# Side-chain changes in a nanobody against a Bacillus YopX domain protein

Target, a YopX protein domain-containing protein from Bacillus: MRDKNGNTVELGNTIRFDEDHFGVGRERTVVTRFDGELGFEAYPNKSKEVIGLKHWQDEFEIVS

Starting binder, a 117-residue nanobody: EVQLVESGGGLVQTGGSLRLSCTASGSDTRLGNAGWYRQVPGTQYELVAGIFSSGRTKYEDSVKGRFTISRDNAKNTLYLQMNSLKPEDTGMYYCAGVDTVSGNFSWGQGTQVTVSS

Folding the sequences together gives this model.
Amino acid sequence: MRDKNGNTVELGNTIRFDEDHFGVGRERTVVTRFDGELGFEAYPNKSKEVIGLKHWQDEFEIVS
Amino acid sequence: EVQLVESGGGLVQTGGSLRLSCTASGSDTRLGNAGWYRQVPGTQYELVAGIFSSGRTKYEDSVKGRFTISRDNAKNTLYLQMNSLKPEDTGMYYCAGVDTVSGNFSWGQGTQVTVSS
């Protein structure tokens, strides 16, 4: 898993999306999903969900 | 607060087509960045297709060339045209987006798509 700059994404990184696609700001913490893949938390309708990163790799960068 | 209602799901044979619709409602509701997500059995929610406020679109690799996202601003409606459907496209499909008035991210109850072999 790599960010838009080609840097390897790791559990616990802070990533920043180009736009606020999720109503909670542009920055998310990288977590593991139940299946072991990397994802991030979002809150559609105020309920926690974990969304996968693999289809967003061209939209975010690691910032710490 | 925006309310999203999906429709157009169903059972279809491999190679078939479906058109999903999503109507956004609520006082002065306008979606900005929006898209279709799916949850397949045993997986998490994944972006299928997105449409940005700019009009830019994005698709997951497995659906490129088969699915088309579009928006009708006059009807406040988001569409997903799904062609050449495969059994692996089976799942619950959710319309989702950020309401530009409230800033909240929402998605609806979902519409089931089942593709038989």

The site consists mostly of target loops, offering the rings of His21, Phe22, Pro44, His55 and Trp56 alongside acidic Asp58 and Glu59. The binder meets it with all three complementarity-determining regions (CDRs) and part of its framework. Numbering is sequential along each chain, not by an antibody scheme.

All structures and outcomes here are predictions, and no binding has been measured. Each variant is built on and compared with the incumbent, the best design so far.

## Variant 1

Lysine in place of Arg56 (CDR2), methionine in place of Gly103 and tryptophan in place of Phe105 (both CDR3) are together computed to be unfavorable. In the incumbent, Arg56 pairs with target Glu59, Gly103 grazes Gly23, and Phe105 rests on Phe22, Ala42 and Pro44. The variant has no reliable placement, so its contacts cannot explain the loss.

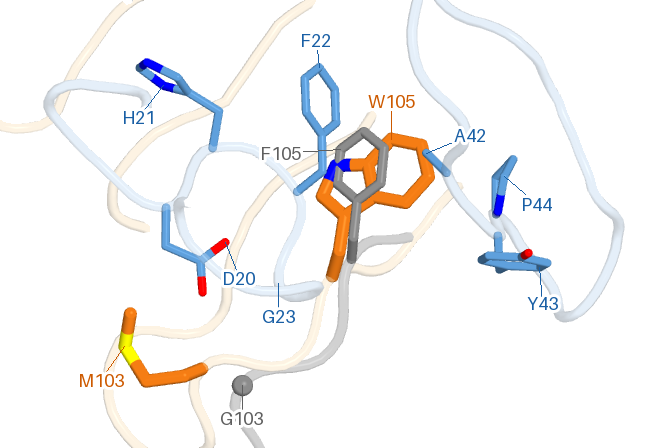
Tryptophan at 105 and methionine at 103 near target Phe22, Gly23 and Pro44, with old side chains gray, new ones orange and target residues blue. Each close-up shows one of several predicted models, with close polar atoms joined by dashes; a bond that most other predictions lack is treated as absent in the text.

## Variant 2

With serine in place of Thr29 (CDR1), tyrosine in place of Phe52 (CDR2) and aspartate in place of Asn104 (CDR3), predicted affinity decreases. Of the original residues, only Phe52 has steady contacts, against target His21 and Glu59. An added hydroxyl may fit poorly there, but the variant's pose is too uncertain to tell.

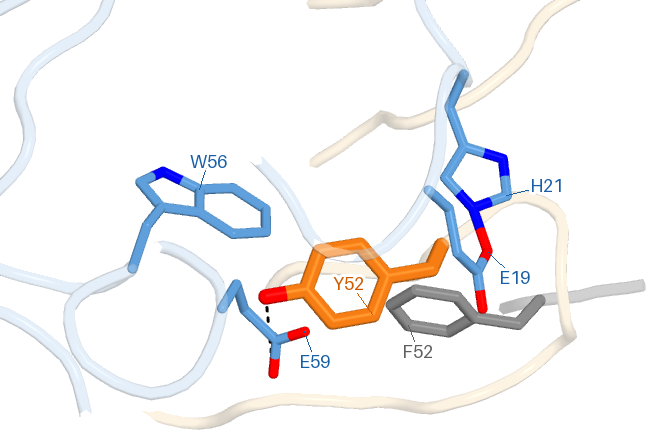
Tyrosine at 52 with target His21, Trp56 and Glu59.

## Variant 3

Tyrosine in place of both Asn33 (CDR1) and Phe52, with aspartate in place of Gly103, is inferior by the score. Asn33 hydrogen-bonds to target Glu19 and His21 in the incumbent. Two tyrosines could crowd His21, although no dependable model of the complex emerges to show it.

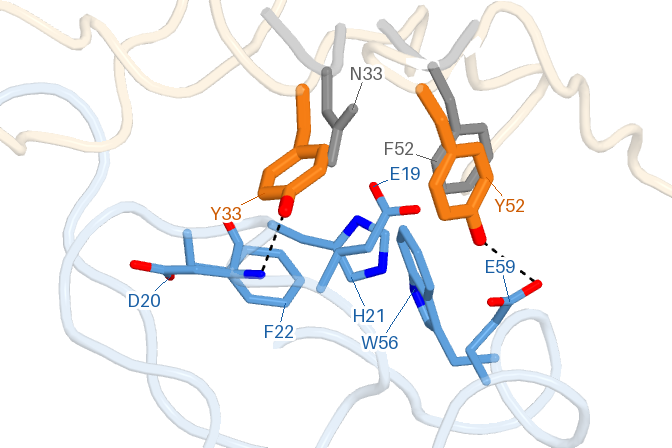
Tyrosines at 33 and 52 with target Glu19, His21 and Trp56.

## Variant 4

This variant has histidine in place of Asn33, arginine in place of Lys58 (CDR2) and proline in place of Ser106 (CDR3), a set predicted to destabilize the complex. Lys58 normally bonds to the backbone of target His55 and forms salt bridges with Asp58 and Glu59, while Ser106 hydrogen-bonds to Asn45. Arginine keeps the charge in a broader group, but without a settled pose its fit is unknown.

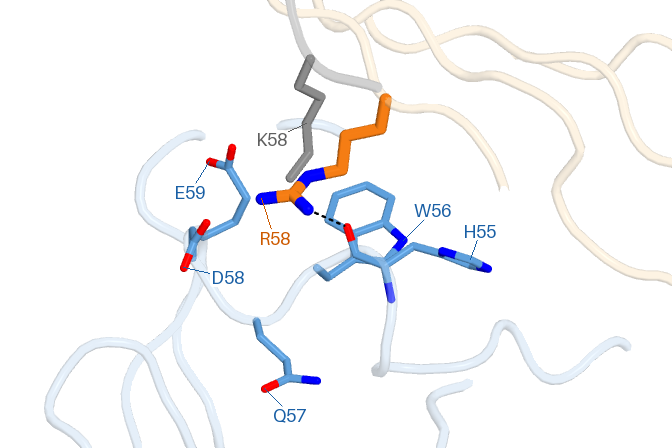
Arginine at 58 with target His55, Asp58 and Glu59.

## Variant 5

Predicted affinity decreases with tryptophan in place of Phe105 and proline in place of Ser106. The incumbent's backbone at 105 hydrogen-bonds to that of target Asn45. Proline restricts the adjacent backbone and lacks serine's hydroxyl, but the variant docks too uncertainly to show whether either matters.

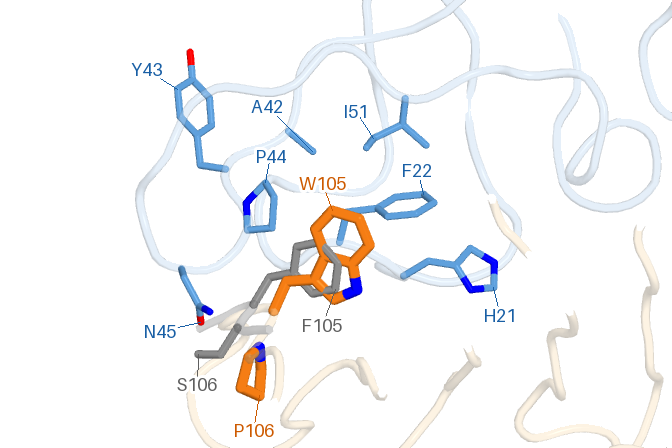
Tryptophan at 105 and proline at 106 with target Phe22, Pro44 and Asn45.

## Variant 6

Tyrosine in place of Arg56, aspartate in place of Lys58 and isoleucine in place of Phe105 are computed to be unfavorable as a group. No trustworthy pose results. The binder gives up both positive charges facing target Asp58 and Glu59 and adds a negative one, so repulsion is plausible. Losing the ring at 105 may also contribute.

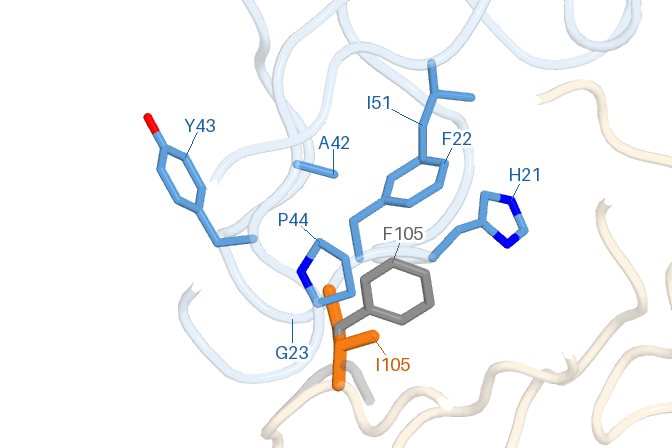
Isoleucine at 105, laid onto the incumbent's pose, with target Phe22, Ala42 and Pro44.

## Variant 7

The variant with tyrosine in place of both Asn33 and Gly103, and threonine in place of Ser106, is inferior by the score. Large rings replace small residues beside target His21 and Gly23, where room may be limited. The binding geometry is unresolved, so crowding remains a guess.

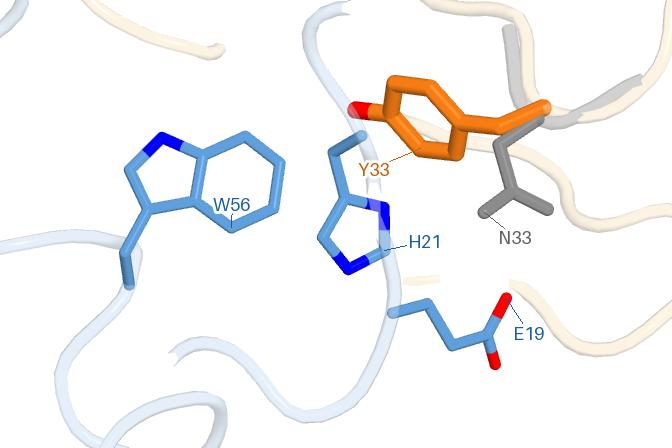
Tyrosine at 33, laid onto the incumbent's pose, with target Glu19, His21 and Trp56.

## Variant 8

Arginine in place of Phe52, asparagine in place of Val98 (CDR3) and tryptophan in place of Phe105 are predicted to destabilize the complex. Val98 gives target Phe22 a nonpolar partner in the incumbent, as Phe52 does for His21. Polar replacements may serve those rings less well, though the model cannot place this variant with confidence.

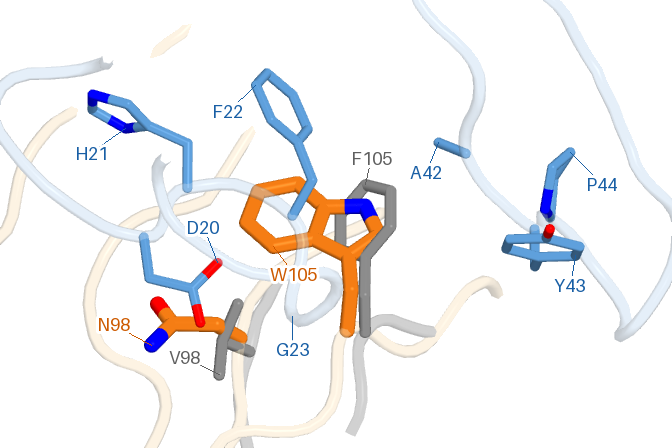
Tryptophan at 105 and asparagine at 98 with target His21, Phe22 and Pro44.

## Variant 9

With threonine in place of Asn33 and lysine in place of Arg56, predicted affinity decreases. Both changes are mild, keeping hydrogen-bonding capacity near target His21 and positive charge near Glu59. The pose is nevertheless indeterminate, leaving the result unexplained.

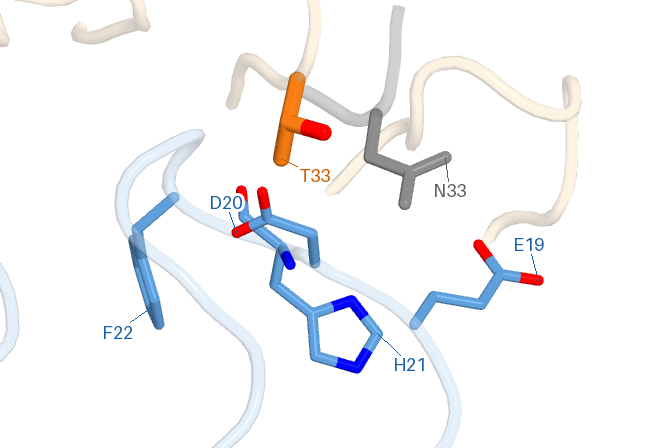
Threonine at 33 with target Glu19, His21 and Phe22.

## Variant 10

With threonine in place of Asn33 and leucine in place of Phe52, predicted affinity increases greatly. Thr33 drops the bond to target Glu19, keeps the one to His21, and lies against His21 and Trp56. Leu52 retains the His21 and Glu59 contacts and also reaches Trp56. Elsewhere, binder Glu60 gains a salt bridge to Lys54, and binder Lys58 settles against His55 while losing its bridge to Asp58. Binder Glu46 comes near the like-charged Glu37.

The compact, branched pair may fit the target's rings more closely. Threonine also appears in variant 9, which suggests that leucine or the pairing matters. Both changes enter the incumbent.

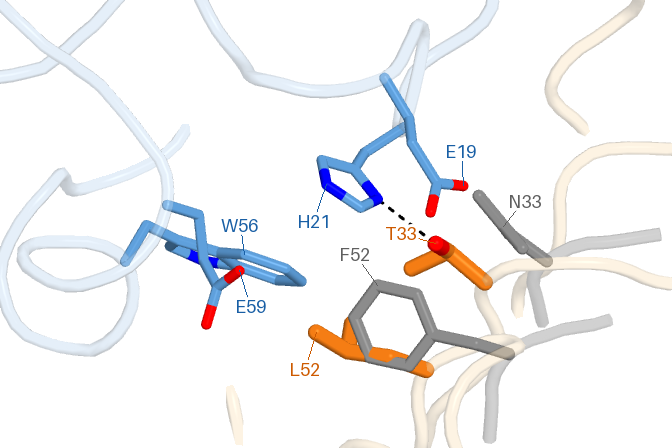
Leucine at 52 and threonine at 33 with target His21, Trp56 and Glu59.

## Variant 11

Valine in place of Thr29, asparagine in place of Thr33 and alanine in place of Phe105 are computed to be strongly unfavorable. No credible pose remains. Thr29 has no steady partner, so likelier causes are the reversal at 33 and the loss of the ring covering target Phe22, Ala42 and Pro44.

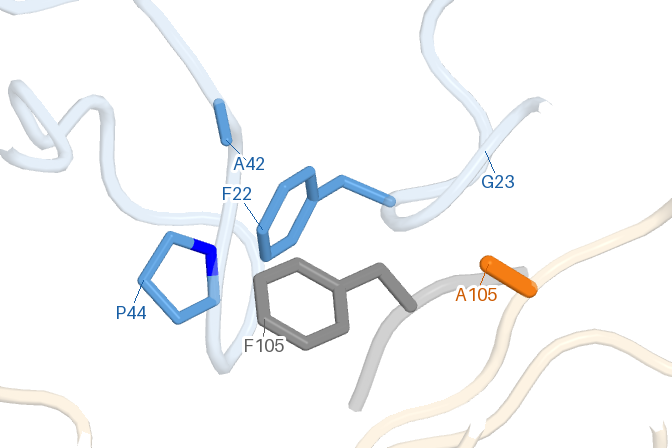
Alanine at 105 with target Phe22, Ala42 and Pro44.

## Variant 12

Threonine in place of Ser53 (CDR2), isoleucine in place of Arg56 and serine in place of Val98 make a variant far inferior by the score. In the incumbent, Ser53 only brushes target Glu19, but Arg56 pairs with Glu59 and Val98 now contacts both His21 and Phe22. Removing that charge and nonpolar surface could explain the loss, though the new arrangement is uncertain.

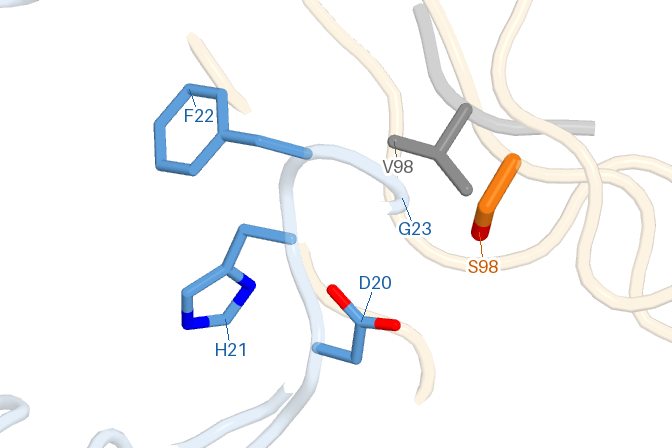
Serine at 98 with target His21 and Phe22.

## Variant 13

Alanine in place of Tyr59 (CDR2), arginine in place of Val98 and leucine in place of Phe105 are predicted to destabilize the complex severely. Tyr59 makes only slight contact with target His55, whereas the other two both rest on Phe22. A charge and a smaller side chain may disrupt that nonpolar cluster, but there is no firm pose to inspect.

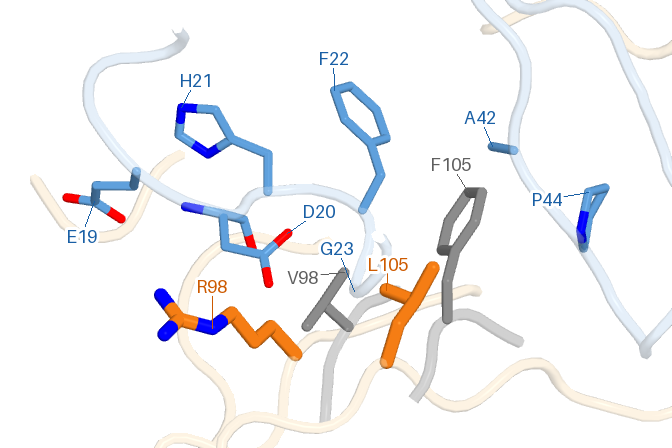
Leucine at 105 and arginine at 98 with target His21, Phe22 and Pro44.

## Variant 14

Lysine in place of Arg56, tryptophan in place of Phe105 and proline in place of Ser106 are together computed to be favorable. Lys56 bridges to target Asp58 as well as Glu59. Trp105 keeps phenylalanine's contacts, including the backbone bond to Asn45, and its larger ring extends to Ile51. Pro106 merely skims Asn45, as serine does by this stage.

Binder Thr33, Gln44 and Lys58 gain polar links to target Glu19, Asp35 and Asp58, respectively. Binder Leu52, Lys58 and Trp107 lose their packing against Glu59, His55 and Glu49, in the same order.

All three changes are carried forward. Each appears in earlier losing variants, so their value may depend on one another or on Thr33 and Leu52.

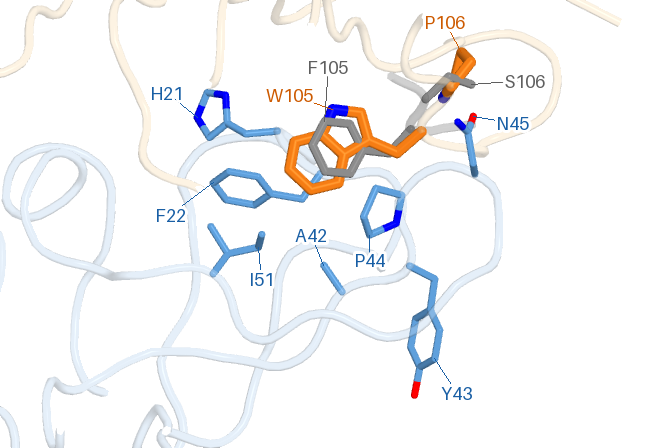
Tryptophan at 105 and proline at 106 with target Phe22, Asn45 and Ile51.

## Variant 15

Predicted affinity increases with alanine in place of Ser53, tryptophan in place of Tyr59 and threonine in place of Gly103. Trp59 hydrogen-bonds to target His55 through its own backbone, so any benefit from the ring is probably indirect. Thr103 lightly touches Asp20 as well as glycine's neighbor Gly23. The hydrogen bonds from positions 53 and 33 to target Glu19 both disappear, suggesting they are dispensable. The contacts only partly explain the gain, and all three changes join the incumbent.

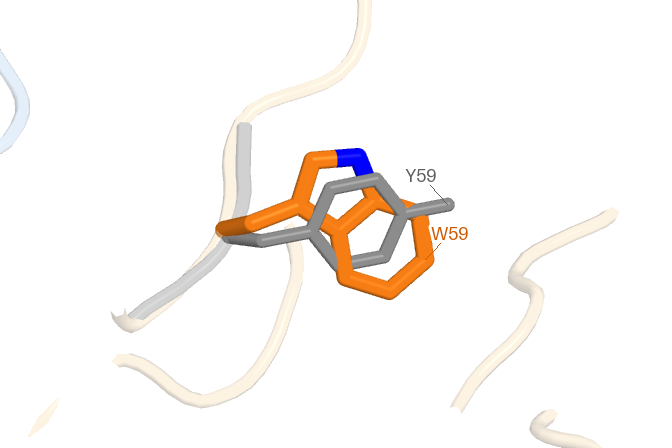
Tryptophan at 59, with no target residue near enough to be drawn.

## Variant 16

Serine in place of Thr33, phenylalanine in place of Asn104 and threonine in place of Pro106 are far inferior by the score. Ser33 preserves the bond and packing with target His21. Phe104 rests on Lys46, where asparagine only grazes it and Gly23, and Thr106 remains marginal to Asn45. These small differences do not account for so large a loss.

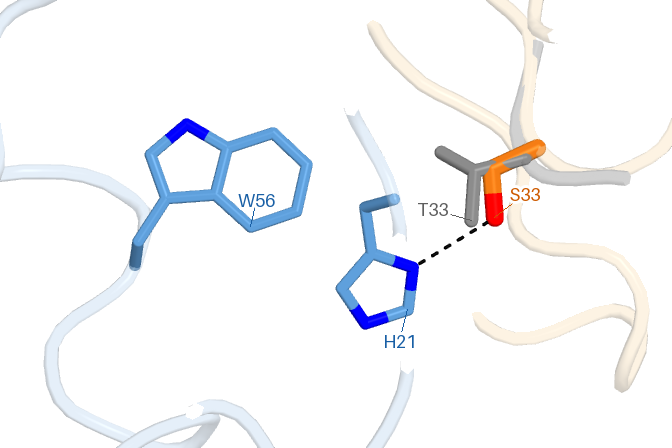
Serine at 33 with target His21 and Trp56.

## Variant 17

With glycine in place of Arg30 (CDR1), asparagine in place of Thr33 and leucine in place of Trp105, predicted affinity decreases sharply. The complex has no well-defined pose. Arg30 lacks a steady partner, so suspicion falls on the reversal beside target His21 and on leucine, which is probably too small to span Phe22 through Ile51.

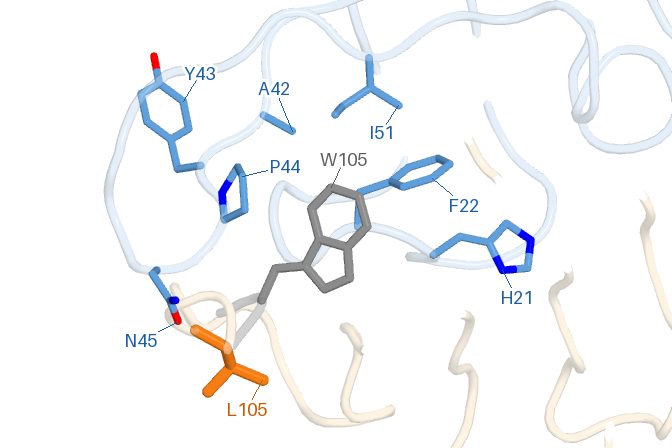
Leucine at 105, laid onto the incumbent's pose, with target Phe22, Pro44 and Ile51.

## What the target wants

The best design is variant 15, far superior to the start by the score and with a confidently predicted interface: EVQLVESGGGLVQTGGSLRLSCTASGSDTRLGTAGWYRQVPGTQYELVAGILASGKTKWEDSVKGRFTISRDNAKNTLYLQMNSLKPEDTGMYYCAGVDTVSTNWPWGQGTQVTVSS

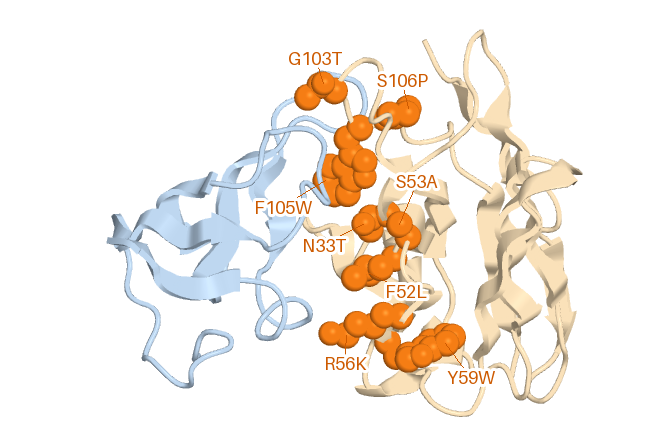
The final complex, with the target pale blue, the binder pale orange and side chains that differ from the start as orange spheres.

The predictions favor compact residues around target His21: threonine at binder position 33 for hydrogen bonding and packing, leucine at 52 and valine at 98. Position 105 suits a large aromatic, ultimately tryptophan, covering target Phe22, Ala42, Pro44 and Ile51, with its backbone bonded to Asn45. Positive charge at 56 and 58, both lysine in the final design, complements target Asp58 and Glu59.

The unchanged framework also carries the modelled interface. Binder Glu46 and Glu60 pair with target Arg33 and Lys54, Leu47 rests on His55 and Trp56, and Trp107 lies against Pro44.

The predictions argue against rings at 33, polar residues at 98, nonaromatic residues at 105 and loss of positive charge at 56 or 58. Every variant combines changes, so these preferences are inferences, and a change that loses in one setting can belong to a gain in another.